# A nanobody against TFB5, edit by edit

## The starting design

The starting design is a 125-residue nanobody whose three binding loops, CDR1 to CDR3, all rest on the target: general transcription and DNA repair factor IIH subunit TFB5, from Streptophyta. Every structure and outcome here is a computed prediction, and none comes from an assay.

Target sequence: MVNALKGILIECDIPMKQFIVSINDQLPNAQKFIIYDLDDTHLFVQPHVADMLQNKVKDFLDKITYEKPA

Starting binder: QVQLQESGGGTVQPGGSLKLSCSAAPERFIIIINMGWFRQAPGQEREFVAGINTYLGTAYYADSVKGRFTISRDNAMNAVYLQMNSVKAEDTAVYYCAASLRYRRIISPEDVSYWGQGTQVTVSS

The two are predicted to dock like this:
Amino acid sequence: MVNALKGILIECDIPMKQFIVSINDQLPNAQKFIIYDLDDTHLFVQPHVADMLQNKVKDFLDKITYEKPA
Amino acid sequence: QVQLQESGGGTVQPGGSLKLSCSAAPERFIIIINMGWFRQAPGQEREFVAGINTYLGTAYYADSVKGRFTISRDNAMNAVYLQMNSVKAEDTAVYYCAASLRYRRIISPEDVSYWGQGTQVTVSS
């Protein structure tokens, strides 16, 4: 087997991508999960972070919904 | 590229029930924030029916279907369902699954990122 790079292509909107990049930037180098920052709406990431990212997205959406005016 | 696949369309009598399903194909990891249903009758514009935030579970409806239709999602499977109860002749249309990457509710066609191909629902006596 050649050294194939395993990963997941993520598609999302621009604000969501910026949020995911910020999570990655705050991690220690050994824990960073972004392999390629492809464009404004696409990331290539390590495959093990899918569940973690789903949870972070939910938390982010909960926060912005809670902070909106009633 | 997202592929939305609808199923469950068909013919139903007035007052009857029908359940539509839509899944986003699992071959890509796309962060879809809102999913829902629009419909288009012949000679009419495509109109919003129901939507749901796929992360928060918040459902929202057009006034014309409130109390009769229920949208829900399968948390494990990027899938949404439209339970259509007490159907009327006016519900006859092609029903389109819709998905959006944005937080904004999908209440207008301009809010939609991806469309399904549509499934026909016909209400006839």

Residues are numbered sequentially along each chain, not by an antibody scheme.

CDR1 lies along the target strand spanning Ile8 to Glu11, and the binder's Phe29 and Ile31 both form backbone hydrogen bonds with target Glu11. In CDR2, Tyr55 and Leu56 cover a helical face of the target from Gln54 to Asp62. In CDR3, Leu101 sits against target Glu11 and Cys12, Tyr103 reaches target Ile64 and Lys68, and Tyr114 hydrogen-bonds to target Glu11.

Each step edits the binder, starting from the best design so far, and is compared with that design.

## Around the end of the target strand

### Step 1. Could Leu56Ser + Leu101Phe cost the binder some of its grip?

Result: Yes, the predicted grip loosens sharply. Leu56 lies on target Leu61 and Asp62, and Leu101 on target Glu11 and Cys12, but the variant has no reliable pose. Serine offers less nonpolar surface and phenylalanine needs more room; either could be responsible.

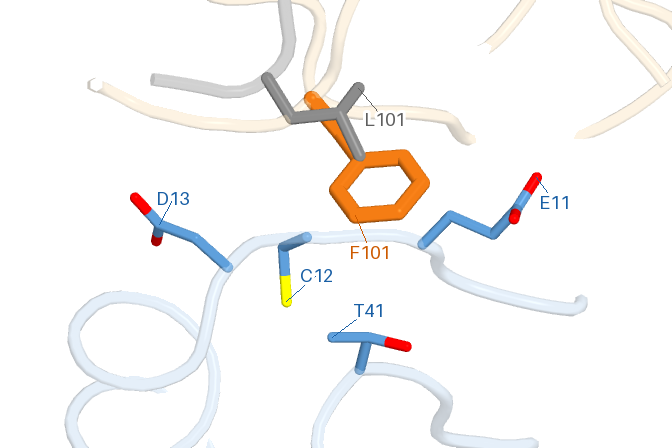
Leu101Phe beside target Glu11, Cys12 and Asp13, with the old side chain gray, the new one orange and the target's residues blue. Throughout, dashed lines are the polar contacts of just the one model drawn; the text goes by what most predictions agree on, which may be fewer bonds.

### Step 2. Does the binder bind better with Leu101Asp alone?

Result: No, it is predicted to bind far worse, and its placement becomes uncertain. Aspartate replaces a nonpolar contact with a negative charge near target Glu11 and Asp13, so repulsion and lost packing are both plausible causes.

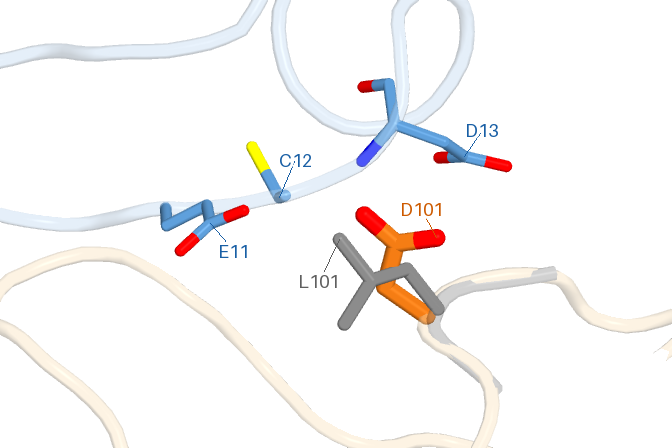
Leu101Asp, laid onto the earlier design's pose, near target Glu11, Cys12 and Asp13.

### Step 3. Would Ile31Phe + Leu101Ala be expected to raise or lower binding?

Result: Lower it, most likely by a lot. Ile31, in CDR1, nestles among target Ile10, Cys12, Met16 and Val57. This pair enlarges that side chain while trimming Leu101 to a methyl group, altering two contacts with target Cys12 at once. No dependable pose emerges.

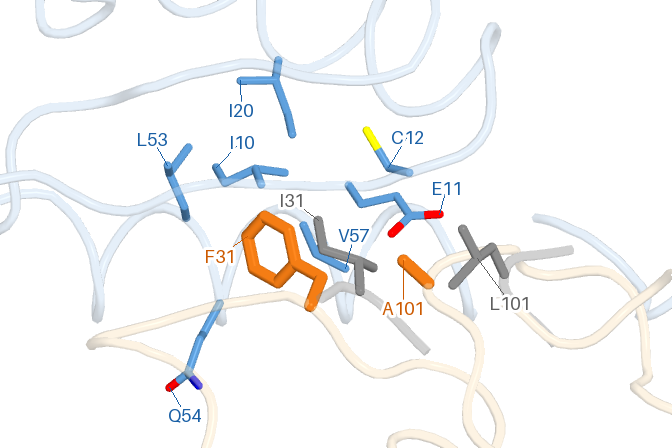
Ile31Phe + Leu101Ala among target Ile10, Glu11, Cys12 and Val57.

### Step 4. In brief, what is the effect of Ile33Leu + Leu101Tyr?

Result: Strongly negative, by prediction. The first edit moves the branch of a CDR1 side chain that touches target Leu61; the second puts a large ring where leucine meets target Glu11 and Cys12. With the pose unresolved, the contacts cannot say which matters more.

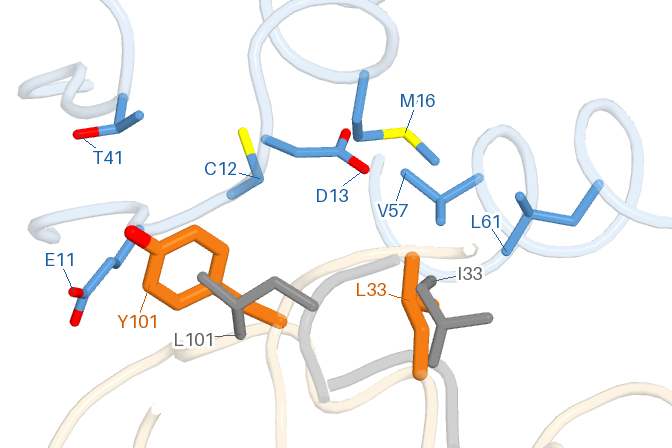
Ile33Leu + Leu101Tyr with target Glu11, Cys12, Val57 and Leu61.

## Between the strand and the helical face

### Step 5. Is Ile31Phe by itself a good idea for binding?

Result: No, predicted affinity drops. The ring keeps target Ile10, Cys12 and Val57, and the backbone bond to Glu11 survives. It gains target Ile20, Leu53 and Gln54 but gives up Met16. Elsewhere, the binder's Arg28 leaves target Leu9 and its Arg102 meets target Asp13, suggesting that the extra bulk shifts the fit. The loss is milder than in step 3, so Leu101Ala probably adds to the damage there.

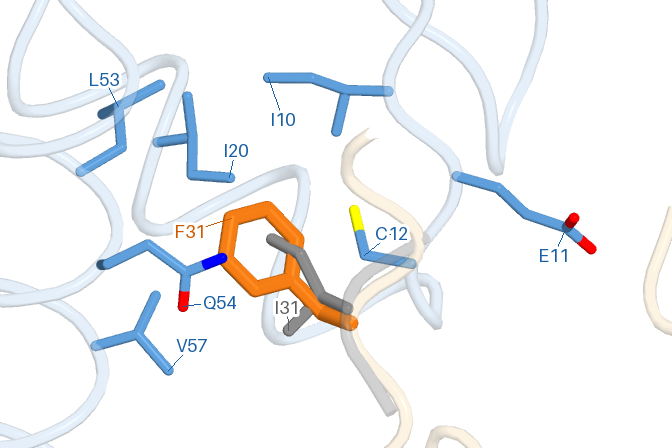
Ile31Phe among target Ile10, Cys12, Ile20, Leu53, Gln54 and Val57.

### Step 6. Is Tyr55Glu + Tyr103Thr worth making?

Result: Probably not; binding is predicted to fall steeply. Tyr55 hydrogen-bonds to target Gln54 and spreads over Val57, Lys58 and Leu61, while Tyr103 lies on target Ile64 and Lys68. Removing both rings leaves no trustworthy pose. Glutamate could in principle pair with target Lys58, but it offers little cover for the nonpolar residues around it.

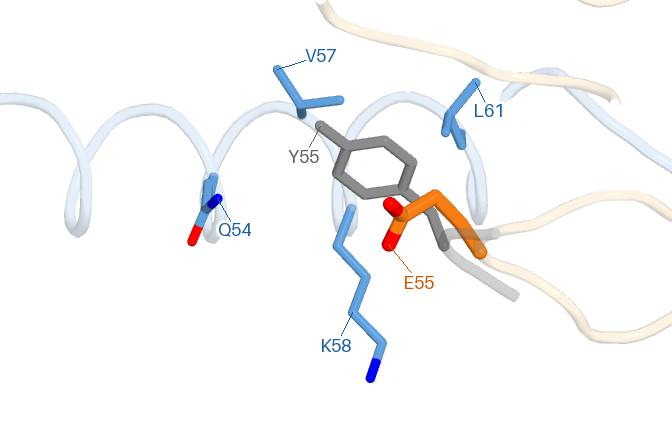
Tyr55Glu facing target Gln54, Val57, Lys58 and Leu61.

### Step 7. Could Phe29Met + Ile30Val loosen the binder's hold?

Result: No, the modelled hold tightens, and both edits are carried forward. Phe29 touches target Ile8, Ile10 and Gln54. Methionine trades Ile8 for Ala50 and adds a backbone hydrogen bond to target Leu9 alongside the one to Glu11. Val30 rests on target Glu11 as isoleucine did. A flexible side chain may let CDR1 settle closer to the strand, though neither edit is tested alone.

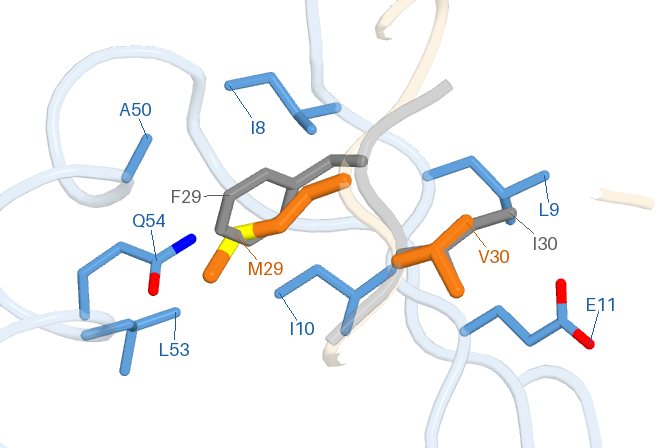
Phe29Met + Ile30Val along target Ile8 to Glu11, near Ala50 and Gln54.

### Step 8. Does binding improve with Met29Glu + Leu101Asn?

Result: No, it is computed to be far worse, with no settled pose. Glutamate brings a charge to the spot where methionine meets target Ile10, Ala50 and Gln54, and asparagine makes the contact with target Glu11 and Cys12 polar. Both groups are costly to pull out of water, which may explain the loss.

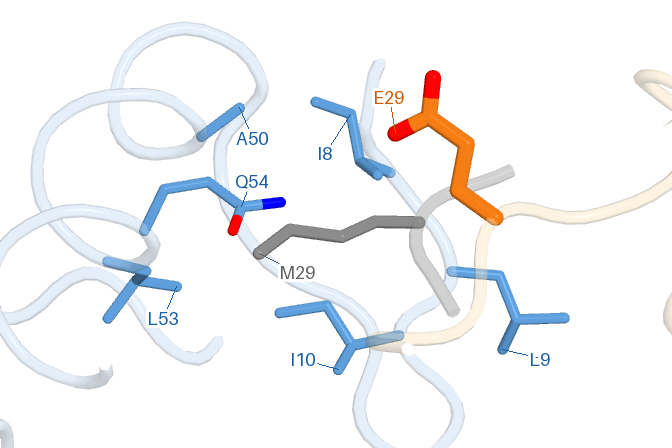
Met29Glu, laid onto the earlier design's pose, near target Ile10, Ala50 and Gln54.

## CDR3 and the flanks of the site

### Step 9. Should Tyr103Arg raise or lower binding?

Result: Neither; binding would likely stay about the same, so tyrosine remains. In the best design so far, Tyr103 rests on target Leu61. Arginine keeps that contact and adds target Ile64. Its long hydrocarbon stem may stand in for the ring, and it forms no salt bridge with the target.

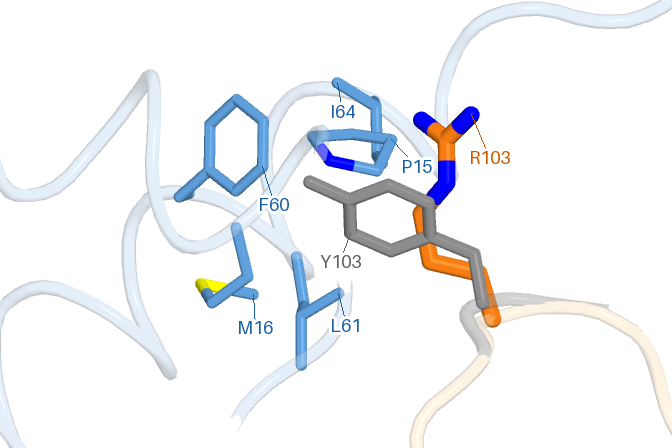
Tyr103Arg near target Phe60, Leu61 and Ile64.

### Step 10. What does Arg28Val + Val30Asn do to binding?

Result: The predicted effect is strongly negative. Arg28 now forms a salt bridge with target Glu11 as well as leaning on Leu9, and Val30 also touches target Glu11. Valine cannot make that charge pair, and asparagine is less suited than valine to an extended backbone. Either change might unsettle CDR1, and the variant cannot be placed reliably.

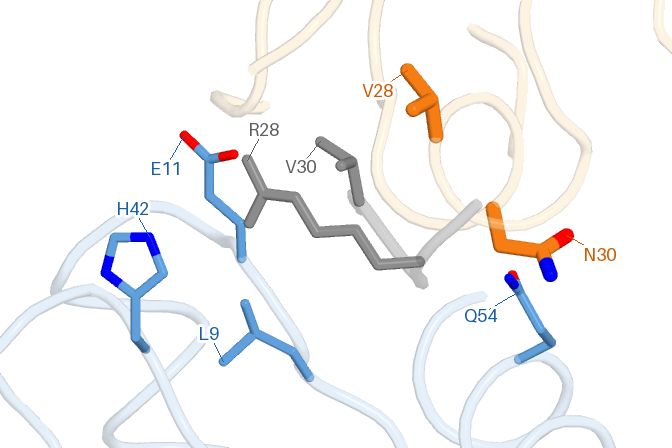
Arg28Val + Val30Asn, laid onto the earlier design's pose, beside target Leu9 and Glu11.

### Step 11. Arg102Ile + Tyr103Glu: good or bad for binding?

Result: Bad, with a drop in computed affinity. Position 102 only grazes target Asp13, before and after. Glu103 keeps target Leu61 and adds Ile64, but brings its charge close to that same aspartate. Repulsion is a likely cause, perhaps compounded by removing the positive arginine next door.

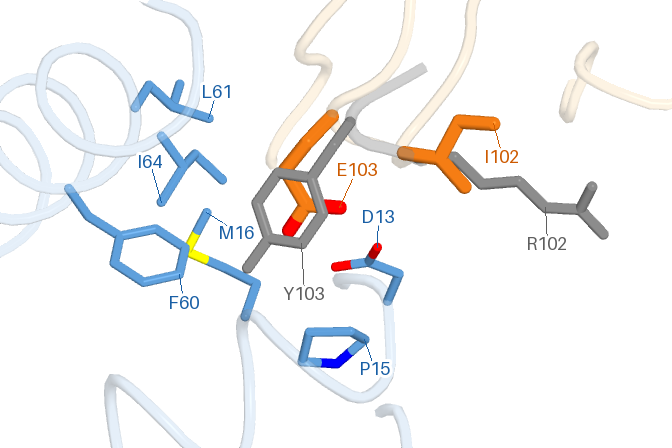
Arg102Ile + Tyr103Glu near target Asp13, Leu61 and Ile64.

### Step 12. Is Leu56Asp + Leu101Arg worth a try?

Result: Probably not, as a large fall in binding is expected. Leu56 now covers target Leu61, Asp62 and Thr65, so aspartate there would sit beside a like charge. Arginine at 101 might seem to complement target Glu11, but the pair yields no credible pose, and any such benefit cannot be judged separately.

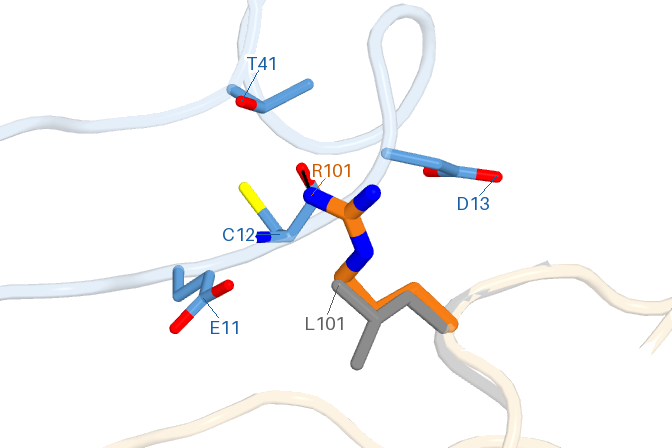
Leu101Arg beside target Glu11, Cys12 and Asp13.

### Step 13. Could Leu101Glu weaken the grip?

Result: Yes, the predicted grip is much weaker and the pose becomes uncertain. Glutamate reaches farther than the aspartate of step 2, yet it too replaces leucine's packing on target Glu11 and Cys12 with a negative charge in acidic surroundings, probably at a similar cost.

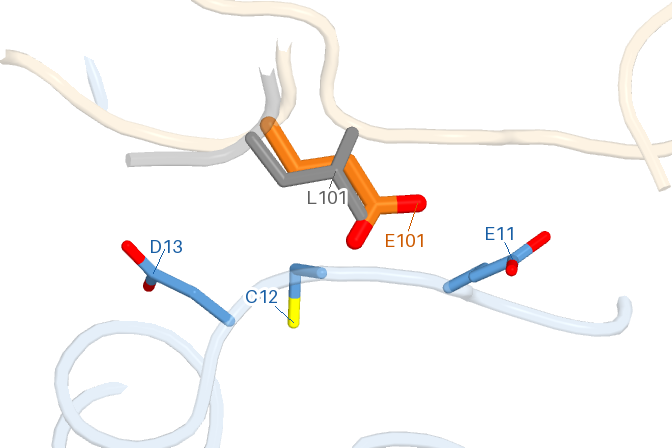
Leu101Glu beside target Glu11, Cys12 and Asp13.

### Step 14. Does the binder bind better with Tyr103Leu?

Result: Yes, better by prediction, and the edit is kept. Where tyrosine touches target Leu61, leucine moves to target Pro15, in a helix just past Asp13. A compact, uncharged side chain may suit this nonpolar spot better than tyrosine, arginine or glutamate.

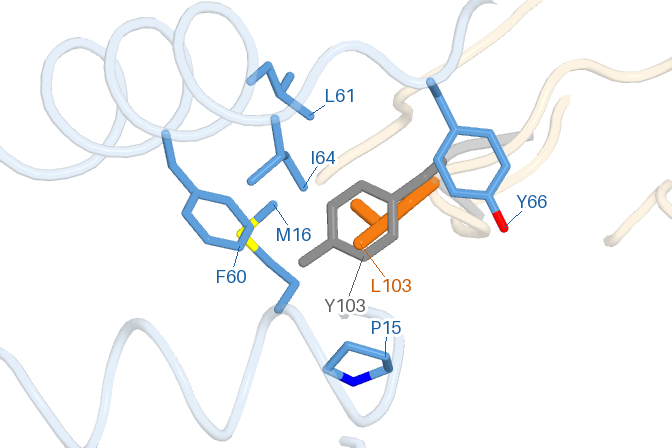
Tyr103Leu among target Pro15, Met16, Phe60, Leu61 and Ile64.

## Across the helical face and back to the strand

### Step 15. Would Tyr55Trp be expected to raise or lower binding?

Result: Lower it, most likely. Tryptophan covers the same target residues, Gln54, Val57, Lys58 and Leu61, but the hydrogen bond to Gln54 disappears. The larger ring finds no new partner, which suggests that tyrosine's combination of ring and hydroxyl is what counts.

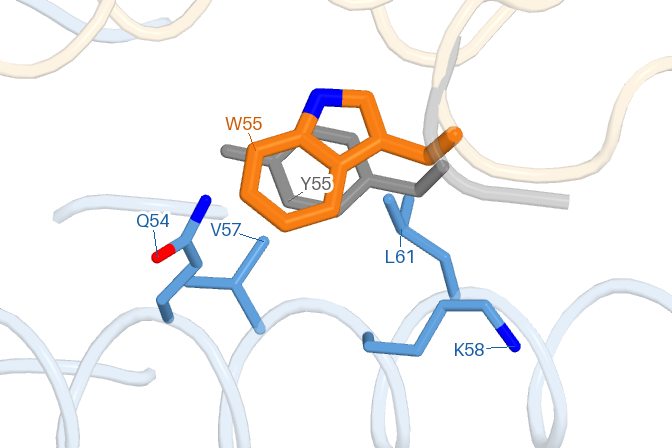
Tyr55Trp against target Gln54, Val57, Lys58 and Leu61.

### Step 16. What is the effect of Leu101Tyr alone?

Result: Negative, in the prediction. Tyrosine keeps target Glu11 and Cys12 and adds Asp13. The binder's Leu103 also gains packing and a backbone hydrogen bond with that aspartate, but its Ile31 loses target Met16. The ring may rearrange the loops at the expense of a nonpolar contact. The drop is smaller than in step 4, though the designs differ at several other positions.

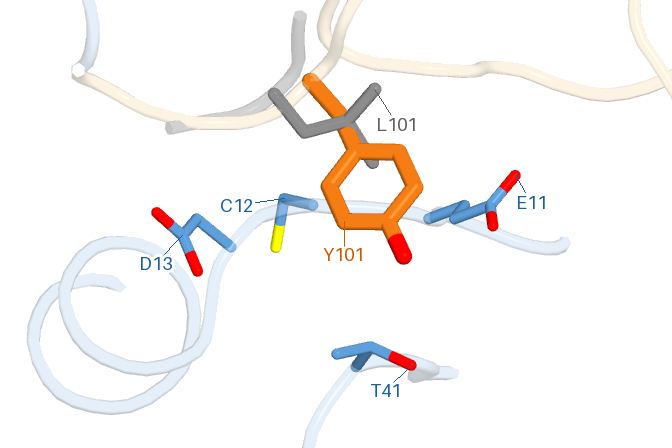
Leu101Tyr beside target Glu11, Cys12 and Asp13.

### Step 17. Is Ile33Val + Ile106Leu a good idea for binding?

Result: Yes, predicted affinity rises, and both edits are retained. Valine is one carbon smaller than isoleucine and still touches target Leu61. Position 106, in CDR3, makes no lasting contact with the target in either form. The contacts do not explain the gain, and neither edit can claim it alone.

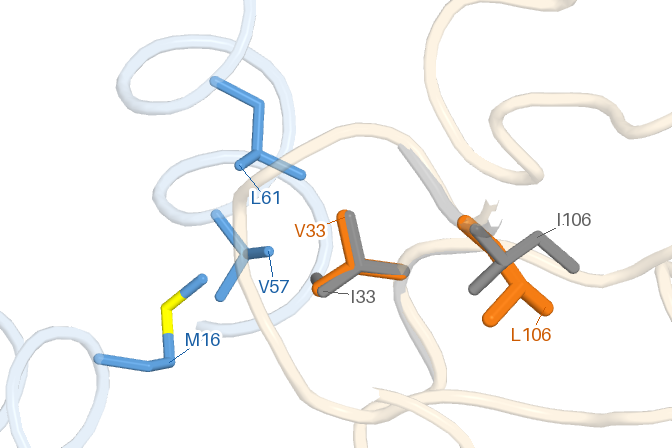
Ile33Val + Ile106Leu, with target Met16, Val57 and Leu61.

### Step 18. Is Met29Ile worth making?

Result: Probably not; binding is predicted to fall. Methionine at this point lies on target Ile10 and Gln54, with backbone bonds to Leu9 and Glu11. Isoleucine retains only the bond to Glu11. Being shorter and branched near the backbone, it may be unable to reach the same space.

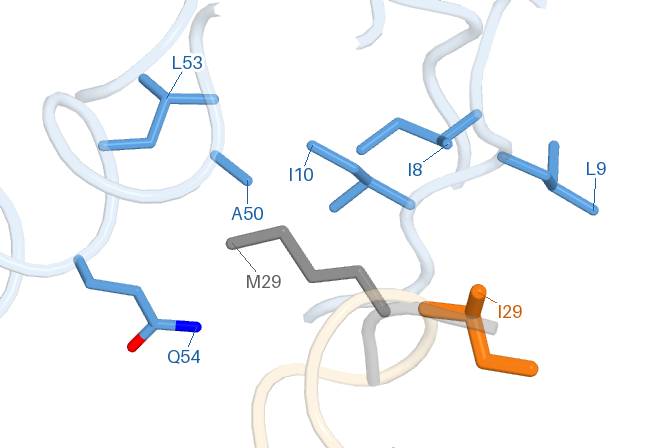
Met29Ile near target Leu9, Ile10 and Gln54.

## The complex as a whole

The best design overall comes from step 17 and carries Phe29Met + Ile30Val + Ile33Val + Tyr103Leu + Ile106Leu. It is predicted to bind far better than the starting design, with a confidently modelled interface in which Leu103 touches target Pro15, Met16, Phe60 and Ile64.

Final binder: QVQLQESGGGTVQPGGSLKLSCSAAPERMVIIVNMGWFRQAPGQEREFVAGINTYLGTAYYADSVKGRFTISRDNAMNAVYLQMNSVKAEDTAVYYCAASLRLRRLISPEDVSYWGQGTQVTVSS

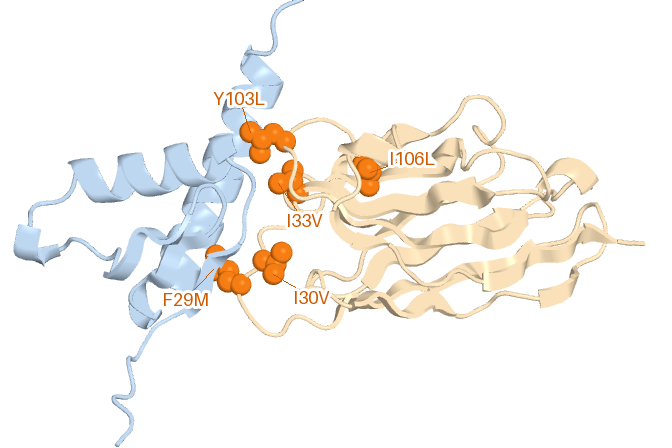
The whole final complex, with the target pale blue, the binder pale orange and the side chains that differ from the start as orange spheres.

## What TFB5 wants from a binder

Along the target strand, the predictions favor a CDR1 that makes backbone hydrogen bonds to Leu9 and Glu11. Flexible methionine suits binder position 29 better than isoleucine, and isoleucine suits position 31 better than phenylalanine. The favored design also has Val30, Arg28 and Tyr114 gathered around target Glu11, although their individual contributions are untested.

On the helical face, the predictions favor tyrosine at binder position 55, covering nonpolar surface while hydrogen-bonding to target Gln54. Val33 and Leu56 supply aliphatic contacts with target Leu61, though both positions are only edited alongside others.

In CDR3, they favor leucine at 101, against target Glu11 and Cys12, where every variant carrying a replacement scores worse. Leucine is also preferred at 103, on the nonpolar patch around target Pro15.

The things to avoid, by these predictions, are negative charge near target Glu11 and Asp13, polar substitutes for the nonpolar contacts in the middle of the site, and bulkier rings at binder positions 31, 55 and 101, even when they touch more of the target.